Client: The target is an ACT domain-containing protein from Pelorhabdus rhamnosifermentans: MKEQLCMIVENQPNVLLRVFRLLARYGLNVDSLSVISTPDRRLLEITLIAEEESVNQQLVKMLHKLIEVVEVKLTGNQVFQKI

The starting minibinder is: MSKTKTIKLPGGDTITVSYSDDGTAPVEVKSPVKKDVSNMEILTAILENLEDEFESEEKVYAVAVVEQNGKTYRITIVHDKKKGKLTFKSEELN

In silico complex, binder last:
């Protein structure tokens, strides 16, 4: 079963690699991924489709600890914003 | 037009990534992978090794064909700098 993870991150140097390295550390099995800059170029919208068992609340909590991460949303879960 | 780069994965396996910057489809090269490496780990390794190409070229089309555990996957990455868009897809072939 597939699940969608959406996140919004600040468009800072090397932010994509930092996010992707964290996702890779958790062994995420991704079918597809897209990254789109917002019109103001200050944010990146990352959307990925992965196997449901590899996407969980622990991963969401770890993503929120990254300084550039603004928002993380799972399908059917509450949106968590960085405090 | 079609260029290749050999990329080292976590665990020591290597894969060949074919890429182009002229809008043509790269020539696919199949690489065996012995270790259990996730698609996210492969994507991350490709981005790390093609960082200069993704930064310098308007559009980059990259393909790796990976054989792992008796299954073959086509991994496709397209970066369009003008549109500010990067896409990744992993597609099982058998």
């Amino acid at each position: 079963m597939k699940e969608q993870l959406c996140m919004i991150v600040e468009n800072q140097p090397n932010v994509l690699l930092r996010v992707f390295r964290l996702l890779a550390r958790y062994g995420l099995n991704v079918d597809s991924l897209s990254v789109i800059s917002t019109p103001d170029r200050r944010l990146l919208e990352i959307t990925l489709i992965a196997e449901e068992e590899s996407v969980n609340q622990q991963l969401v909590k770890m993503l929120h600890k990254l300084i550039e991460v603004v928002e993380v949303k799972l399908t059917g879960n509450q949106v968590f914003q960085k405090i | 037009m079609s260029k290749t780069k050999t990329i080292k994965l976590p665990g020591g396996d290597t894969i060949t990534v074919s890429y182009s910057d002229d809008g043509t489809a790269p020539v696919e090269v199949k690489s065996p992978v012995k270790k259990d490496v996730s698609n996210m780990e492969i994507l991350t390794a490709i981005l790390e090794n093609l960082e200069d190409e993704f930064e310098s070229e308007e559009k980059v089309y990259a393909v790796a064909v990976v054989e792992q555990n008796g299954k073959t996957y086509r991994i496709t990455i397209v970066h369009d700098k003008k549109k500010g868009k990067l896409t990744f897809k992993s597609e099982e072939l058998n």

Consultant: Every structure here, and every rise, fall or lack of change in affinity, is a computational estimate rather than a measurement.

Client: The first binder variant has valine 33 to leucine, glutamate 41 to lysine, leucine 47 to serine and lysine 81 to glutamine. Glu41 rests on target Ala24, Leu47 on target Phe20, and Lys81 grazes target Arg41. Val33 has no steady contact. What happens?

Consultant: Predicted affinity rises, making this the incumbent, the design to build on. The new residues keep the same partners, so the contacts don't explain the gain.

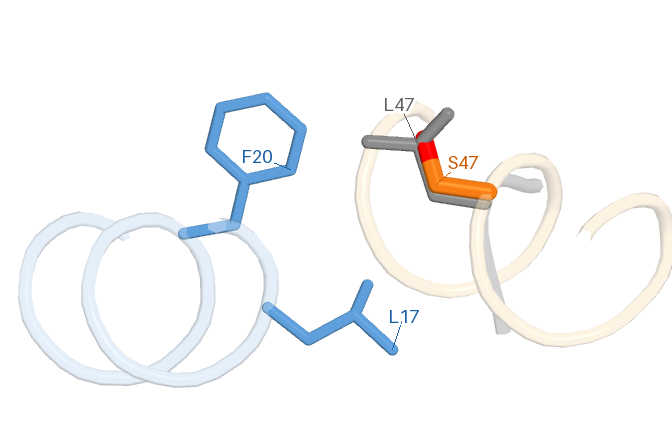
Leucine 47 to serine near target Leu17 and Phe20, with the old side chain gray, the new one orange and target residues blue. Here and below, any dashes link polar atoms that lie close in one sampled model; the discussion ignores those that don't recur across predictions.

Client: Next come serine 47 to isoleucine, lysine 83 to arginine and leucine 86 to proline. Ser47 meets target Phe20, Lys83 brushes target Ser37, and Leu86 pairs backbones with target Val35.

Consultant: Predicted affinity falls sharply. Ile47 keeps its partner and Arg83's backbone bonds to target Ser37, but Pro86 shifts to target Leu16, and binder Gly84 loses its pairing with Ser37. Proline has no amide hydrogen to donate, so it probably disrupts the strand joining the target's sheet.

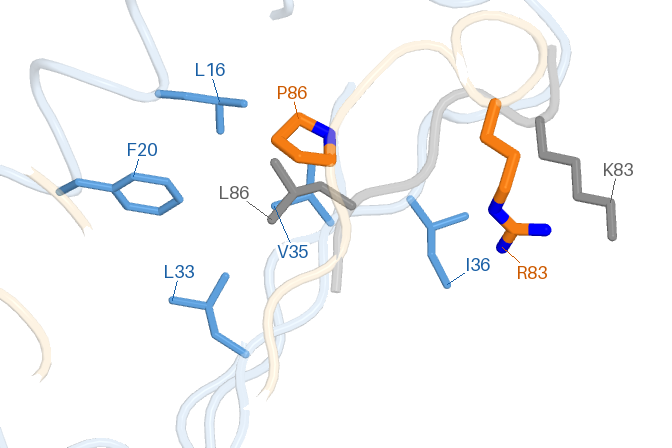
Leucine 86 to proline and lysine 83 to arginine, with target Leu16, Phe20 and Val35.

Client: What about serine 18 to threonine, lysine 41 to aspartate, serine 47 to leucine and glutamine 81 to lysine? Ser18 is off the interface, while the others touch target Ala24, Phe20 and, faintly, Arg41, respectively.

Consultant: Here predicted affinity falls. Leu47 still meets target Phe20, but binder Thr44 loses it, and Asp41 hardly reaches target Ala24. Looser helix packing may be responsible.

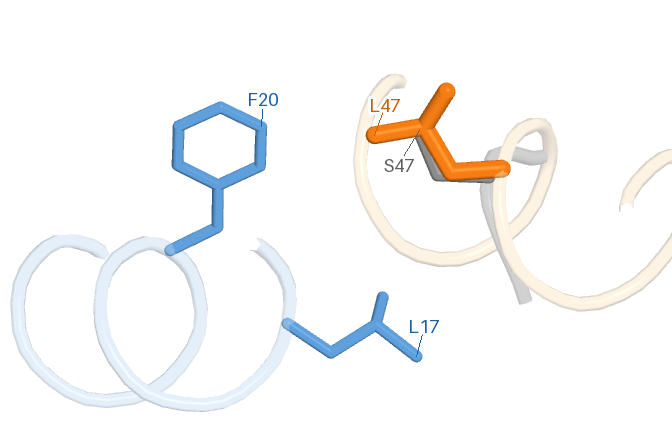
Serine 47 to leucine beside target Leu17 and Phe20.

Client: And asparagine 39 to valine with lysine 85 to tryptophan? Asn39 hydrogen-bonds to the backbone of target Val30, and Lys85 lies against target Ile36.

Consultant: The pair brings a steep fall in predicted affinity. Trp85 stays on target Ile36, but Val39 only skims target Val30. Valine's side chain cannot hydrogen-bond, which plausibly removes an anchor for the helix.

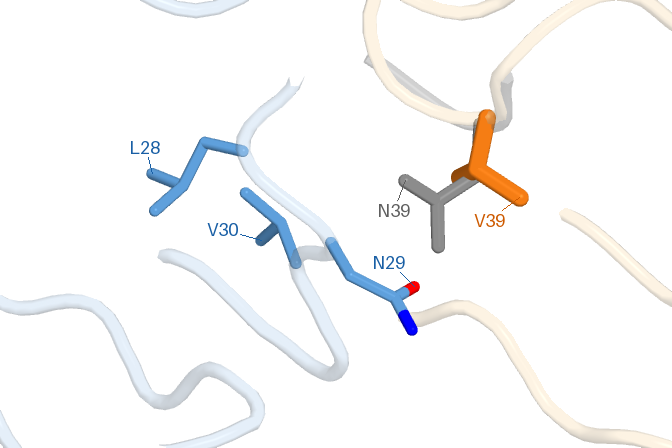
Asparagine 39 to valine near target Leu28, Asn29 and Val30.

Client: Take methionine 40 to alanine, serine 47 to aspartate, lysine 85 to glutamate and lysine 89 to glutamine. Met40 nestles among target Phe20, Leu23, Ala24, Leu28 and Val30. Ser47 touches target Phe20, Lys85 target Ile36, and Lys89 grazes target Asp31 and Ser32.

Consultant: Predicted affinity falls a long way, and no reliable bound arrangement emerges. Alanine would leave a hydrophobic pocket underfilled, and the new acids may add to the cost.

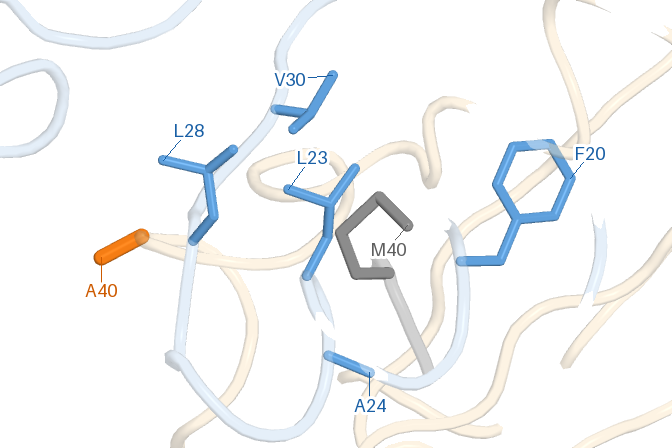
Methionine 40 to alanine, overlaid on the earlier pose, amid target Phe20, Leu23, Ala24, Leu28 and Val30.

Client: How about glutamate 48 to leucine, glutamate 51 to tyrosine and serine 90 to threonine? Glu48 contacts target Leu17 and forms a salt bridge with target Arg21. Glu51 brushes target Asn14 and Leu17, and Ser90 pairs backbones with target Asp31.

Consultant: Predicted affinity falls. Leu48 and Tyr51 both lean on target Leu17, and Thr90 adds a hydrogen bond to the backbone of target Asp31. The salt bridge is gone, however, and that loss probably outweighs the additions.

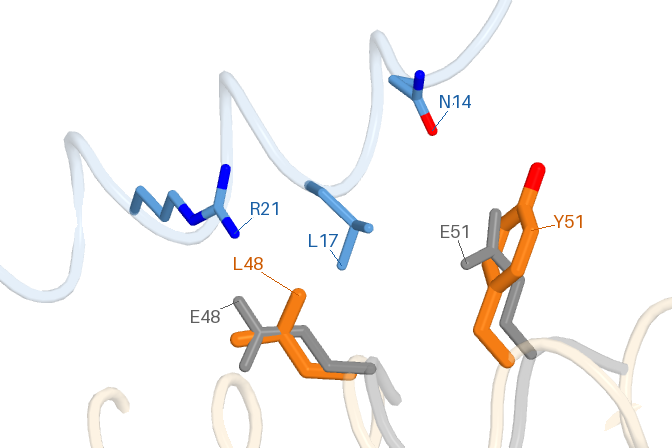
Glutamate 48 to leucine and glutamate 51 to tyrosine, with target Asn14, Leu17 and Arg21.

Client: Then there is asparagine 69 to lysine with serine 90 to asparagine. Asn69 sits in a loop without steady target contact, and Ser90 has its backbone bond to target Asp31.

Consultant: Predicted affinity is essentially unchanged, so the incumbent stays. Lys69 gains no partner, and Asn90 preserves the pairing, presumably because it uses the main chain.

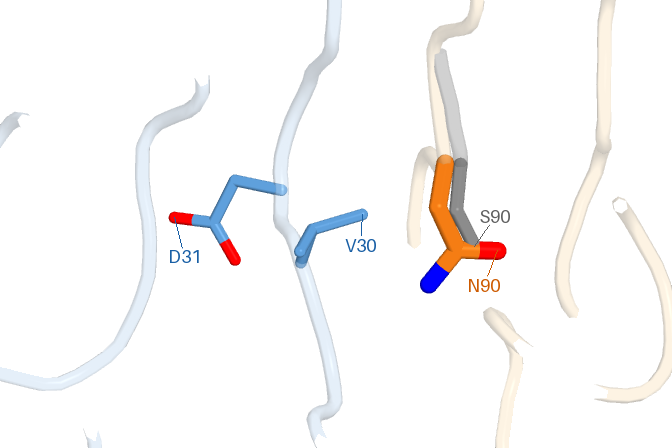
Serine 90 to asparagine beside target Val30 and Asp31.

Client: What of methionine 40 to tryptophan with glutamine 81 to tyrosine? Met40 fills the pocket beside target Phe20, and Gln81 just reaches target Arg41.

Consultant: The fall in predicted affinity is large, and the binder's placement becomes uncertain. A rigid tryptophan may not fit where flexible methionine does, though Tyr81 could contribute.

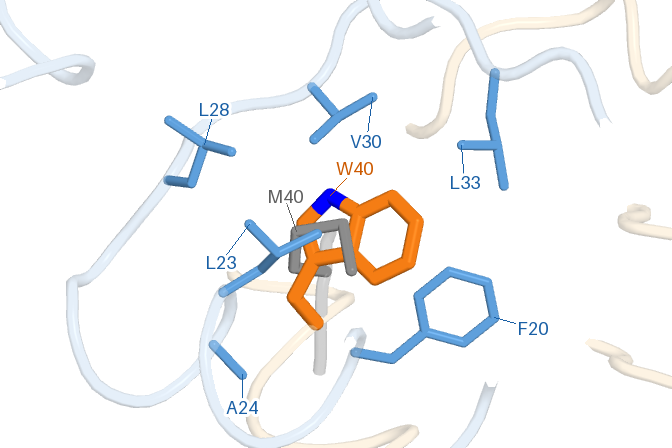
Methionine 40 to tryptophan among target Phe20, Leu23, Ala24, Leu28, Val30 and Leu33.

Client: Consider leucine 43 to histidine, serine 47 to glutamate, glutamate 48 to leucine and phenylalanine 88 to methionine. Leu43 and Ser47 touch target Phe20, and Glu48 bridges to target Arg21. Phe88 covers target Val30, Ser32 and Leu33, pairing backbones with Leu33.

Consultant: Predicted affinity falls heavily, with no dependable complex. Polar groups beside target Phe20, a missing aromatic ring and a lost salt bridge could each hurt.

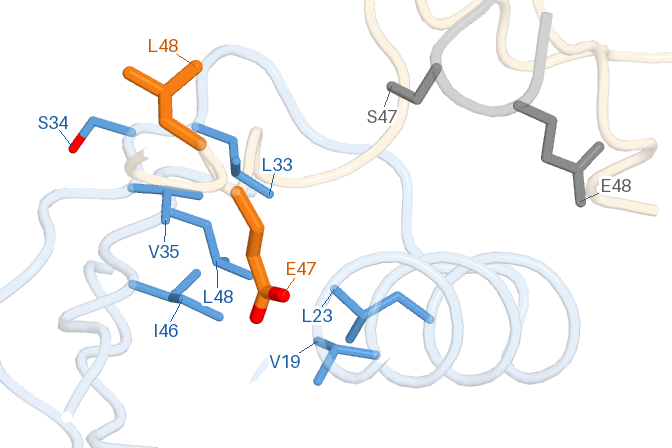
Glutamate 48 to leucine and serine 47 to glutamate, overlaid on the earlier pose, with target residues including Leu23, Leu33 and Val35.

Client: And glutamate 48 to arginine, glutamate 51 to aspartate and serine 90 to leucine? The old residues respectively bridge to target Arg21, skim target Asn14 and Leu17, and pair with target Asp31.

Consultant: These bring a large fall in predicted affinity and leave the pose unresolved. Arg48 would face target Arg21 with a like charge, a plausible penalty, though the other mutations may matter too.

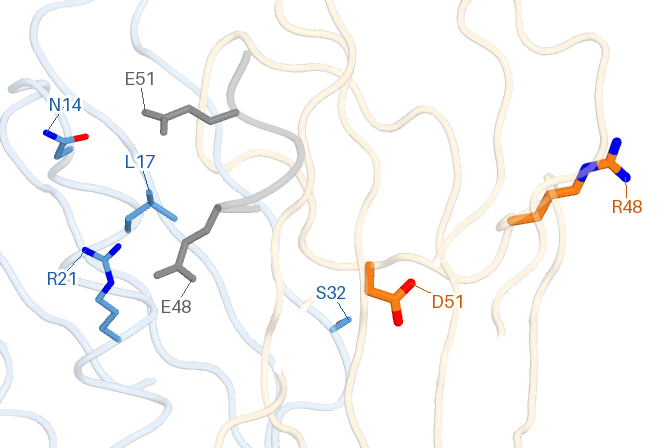
Glutamate 48 to arginine and glutamate 51 to aspartate, overlaid on the earlier pose, near target Asn14, Leu17 and Arg21.

Client: Now asparagine 39 to serine with serine 56 to threonine. Asn39 bonds to the backbone of target Val30, while Ser56 is away from the interface.

Consultant: Predicted affinity rises, and both mutations enter the incumbent. Ser39 keeps that bond and adds one from its backbone to target Asn29, while binder Leu43 now reaches target Leu33. A smaller polar residue may let the helix settle closer, although Thr56, still without contacts, could help indirectly.

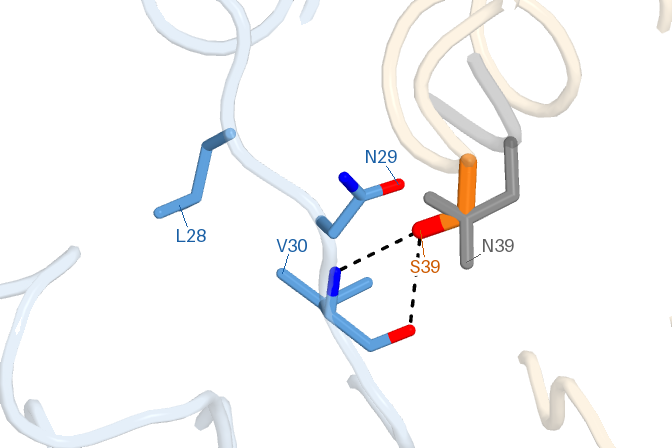
Asparagine 39 to serine beside target Leu28, Asn29 and Val30.

Client: What follows from leucine 43 to tyrosine and phenylalanine 88 to glutamine? Leu43 sits against target Phe20 and Leu33, and Phe88 against target Val30, Ser32 and Leu33.

Consultant: Predicted affinity falls substantially, and no convincing pose remains. Tyrosine may crowd this greasy patch, while glutamine would cover it poorly.

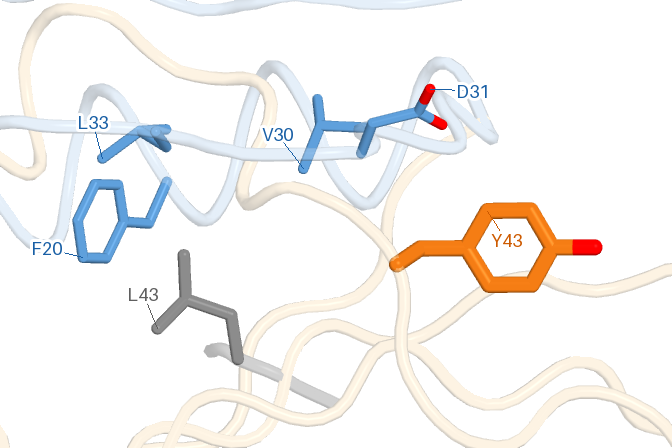
Leucine 43 to tyrosine, overlaid on the earlier pose, near target Phe20, Val30 and Leu33.

Client: And lysine 82 to methionine with phenylalanine 88 to arginine? Lys82's backbone bonds to target Arg41, and Phe88 lies over target Val30 and Leu33.

Consultant: Again predicted affinity falls steeply, without a trustworthy complex. Methionine could still make the backbone bond, so burying arginine's charge is the likelier problem.

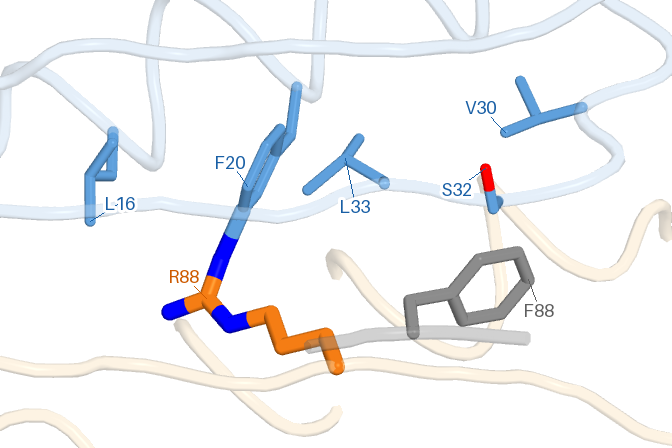
Phenylalanine 88 to arginine near target Phe20, Val30 and Leu33.

Client: How do methionine 40 to arginine and leucine 86 to alanine fare? Met40 occupies its pocket and pairs backbones with target Leu28. Leu86 both pairs with and rests on target Val35.

Consultant: Predicted affinity falls markedly, and the binder has no well-defined placement. Arginine would bring charge into a nonpolar pocket, and alanine would offer target Val35 less surface.

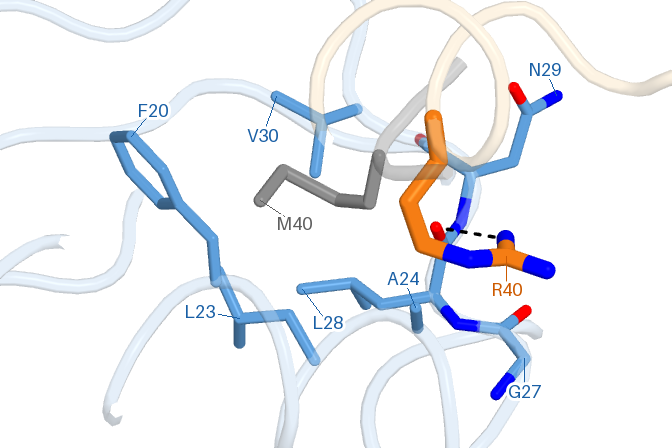
Methionine 40 to arginine among target Phe20, Leu23, Ala24, Leu28 and Val30.

Client: What about valine 27 to glutamate, isoleucine 75 to asparagine and serine 90 to asparagine? Only Ser90 steadily touches the target, pairing with Asp31.

Consultant: Predicted affinity rises, so this becomes the incumbent. Asn90 retains the pairing, Glu27 and Asn75 stay off the interface, and binder Phe88 loses contact with target Ser32. None of that explains the gain. Asn90 appeared in a neutral variant earlier, so the others may act through the binder's own fold.

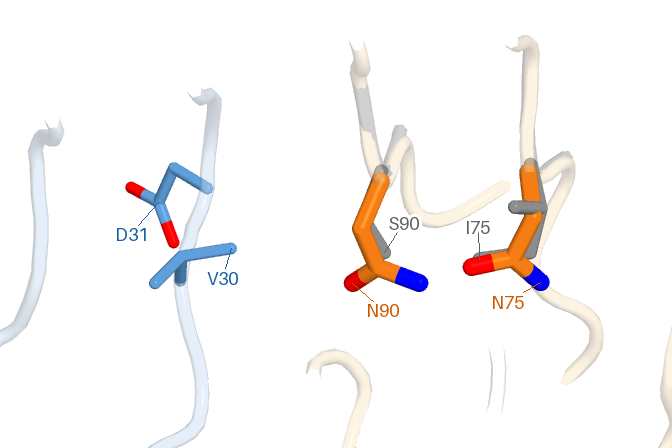
Serine 90 to asparagine and isoleucine 75 to asparagine, with target Val30 and Asp31.

Client: And methionine 40 to glycine with glutamate 48 to arginine? Met40 fills the pocket and pairs with target Leu28, while Glu48 touches target Leu17 and bridges to target Arg21.

Consultant: Predicted affinity falls. Gly40 keeps only the backbone bond, Arg48 merely grazes target Leu17, and binder Leu43 loses target Leu33. Binder Lys41 and Thr87 gain contacts with target Ala24 and Ser34, respectively, but these apparently cannot offset the empty pocket and lost salt bridge. The contacts don't explain why this fall is milder than with Ala40.

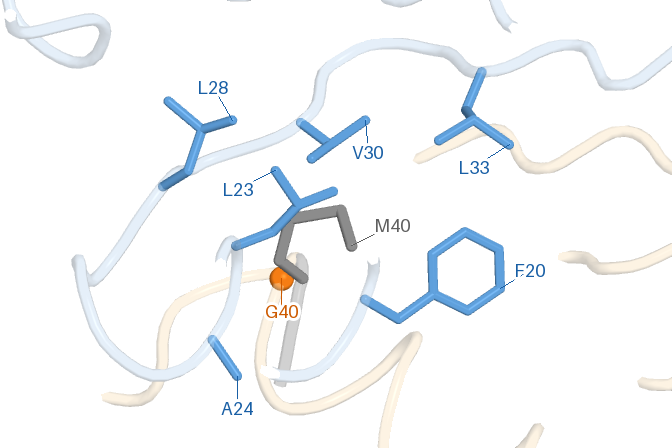
Methionine 40 to glycine amid target Phe20, Leu23, Ala24, Leu28, Val30 and Leu33.

Client: Which design is best overall?

Consultant: The incumbent, carrying Glu27, Leu33, Ser39, Lys41, Ser47, Thr56, Asn75, Gln81 and Asn90. Its modelled interface is confident, and its predicted affinity is far above the start's. Its sequence is: MSKTKTIKLPGGDTITVSYSDDGTAPEEVKSPLKKDVSSMKILTAISENLEDEFETEEKVYAVAVVEQNGKTYRNTIVHDQKKGKLTFKNEELN

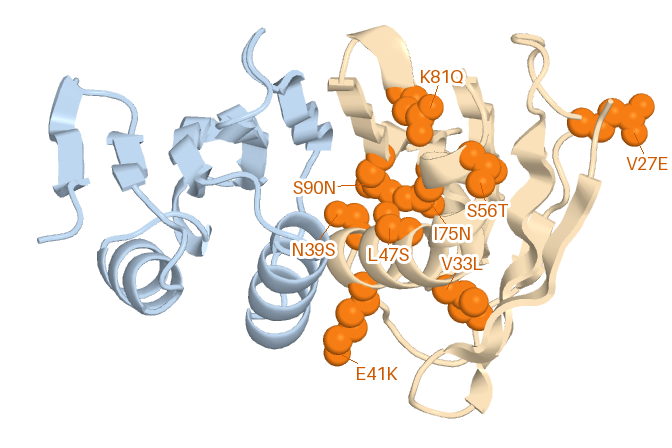
The final complex, with the target pale blue, the binder pale orange and side chains that differ from the start as orange spheres.

Client: So what does this target want from a binder?

Consultant: The predictions favor a strand extending the target's sheet, with a helix alongside. Binder Gly84, Leu86, Phe88 and Asn90 pair backbones with target Ser37, Val35, Leu33 and Asp31, respectively. Binder Met40, Leu43, Leu86 and Phe88 supply fitted hydrophobic side chains for the surface around target Phe20, Val30, Leu33 and Val35. At the edges, the predictions favor a small hydrogen-bonding residue at binder position 39 and glutamate at 48, facing target Arg21.

They disfavor proline in the pairing strand, charged or polar replacements in the hydrophobic core, and either emptying or overfilling the pocket around binder position 40. Because the mutations come in groups, each individual preference remains an inference.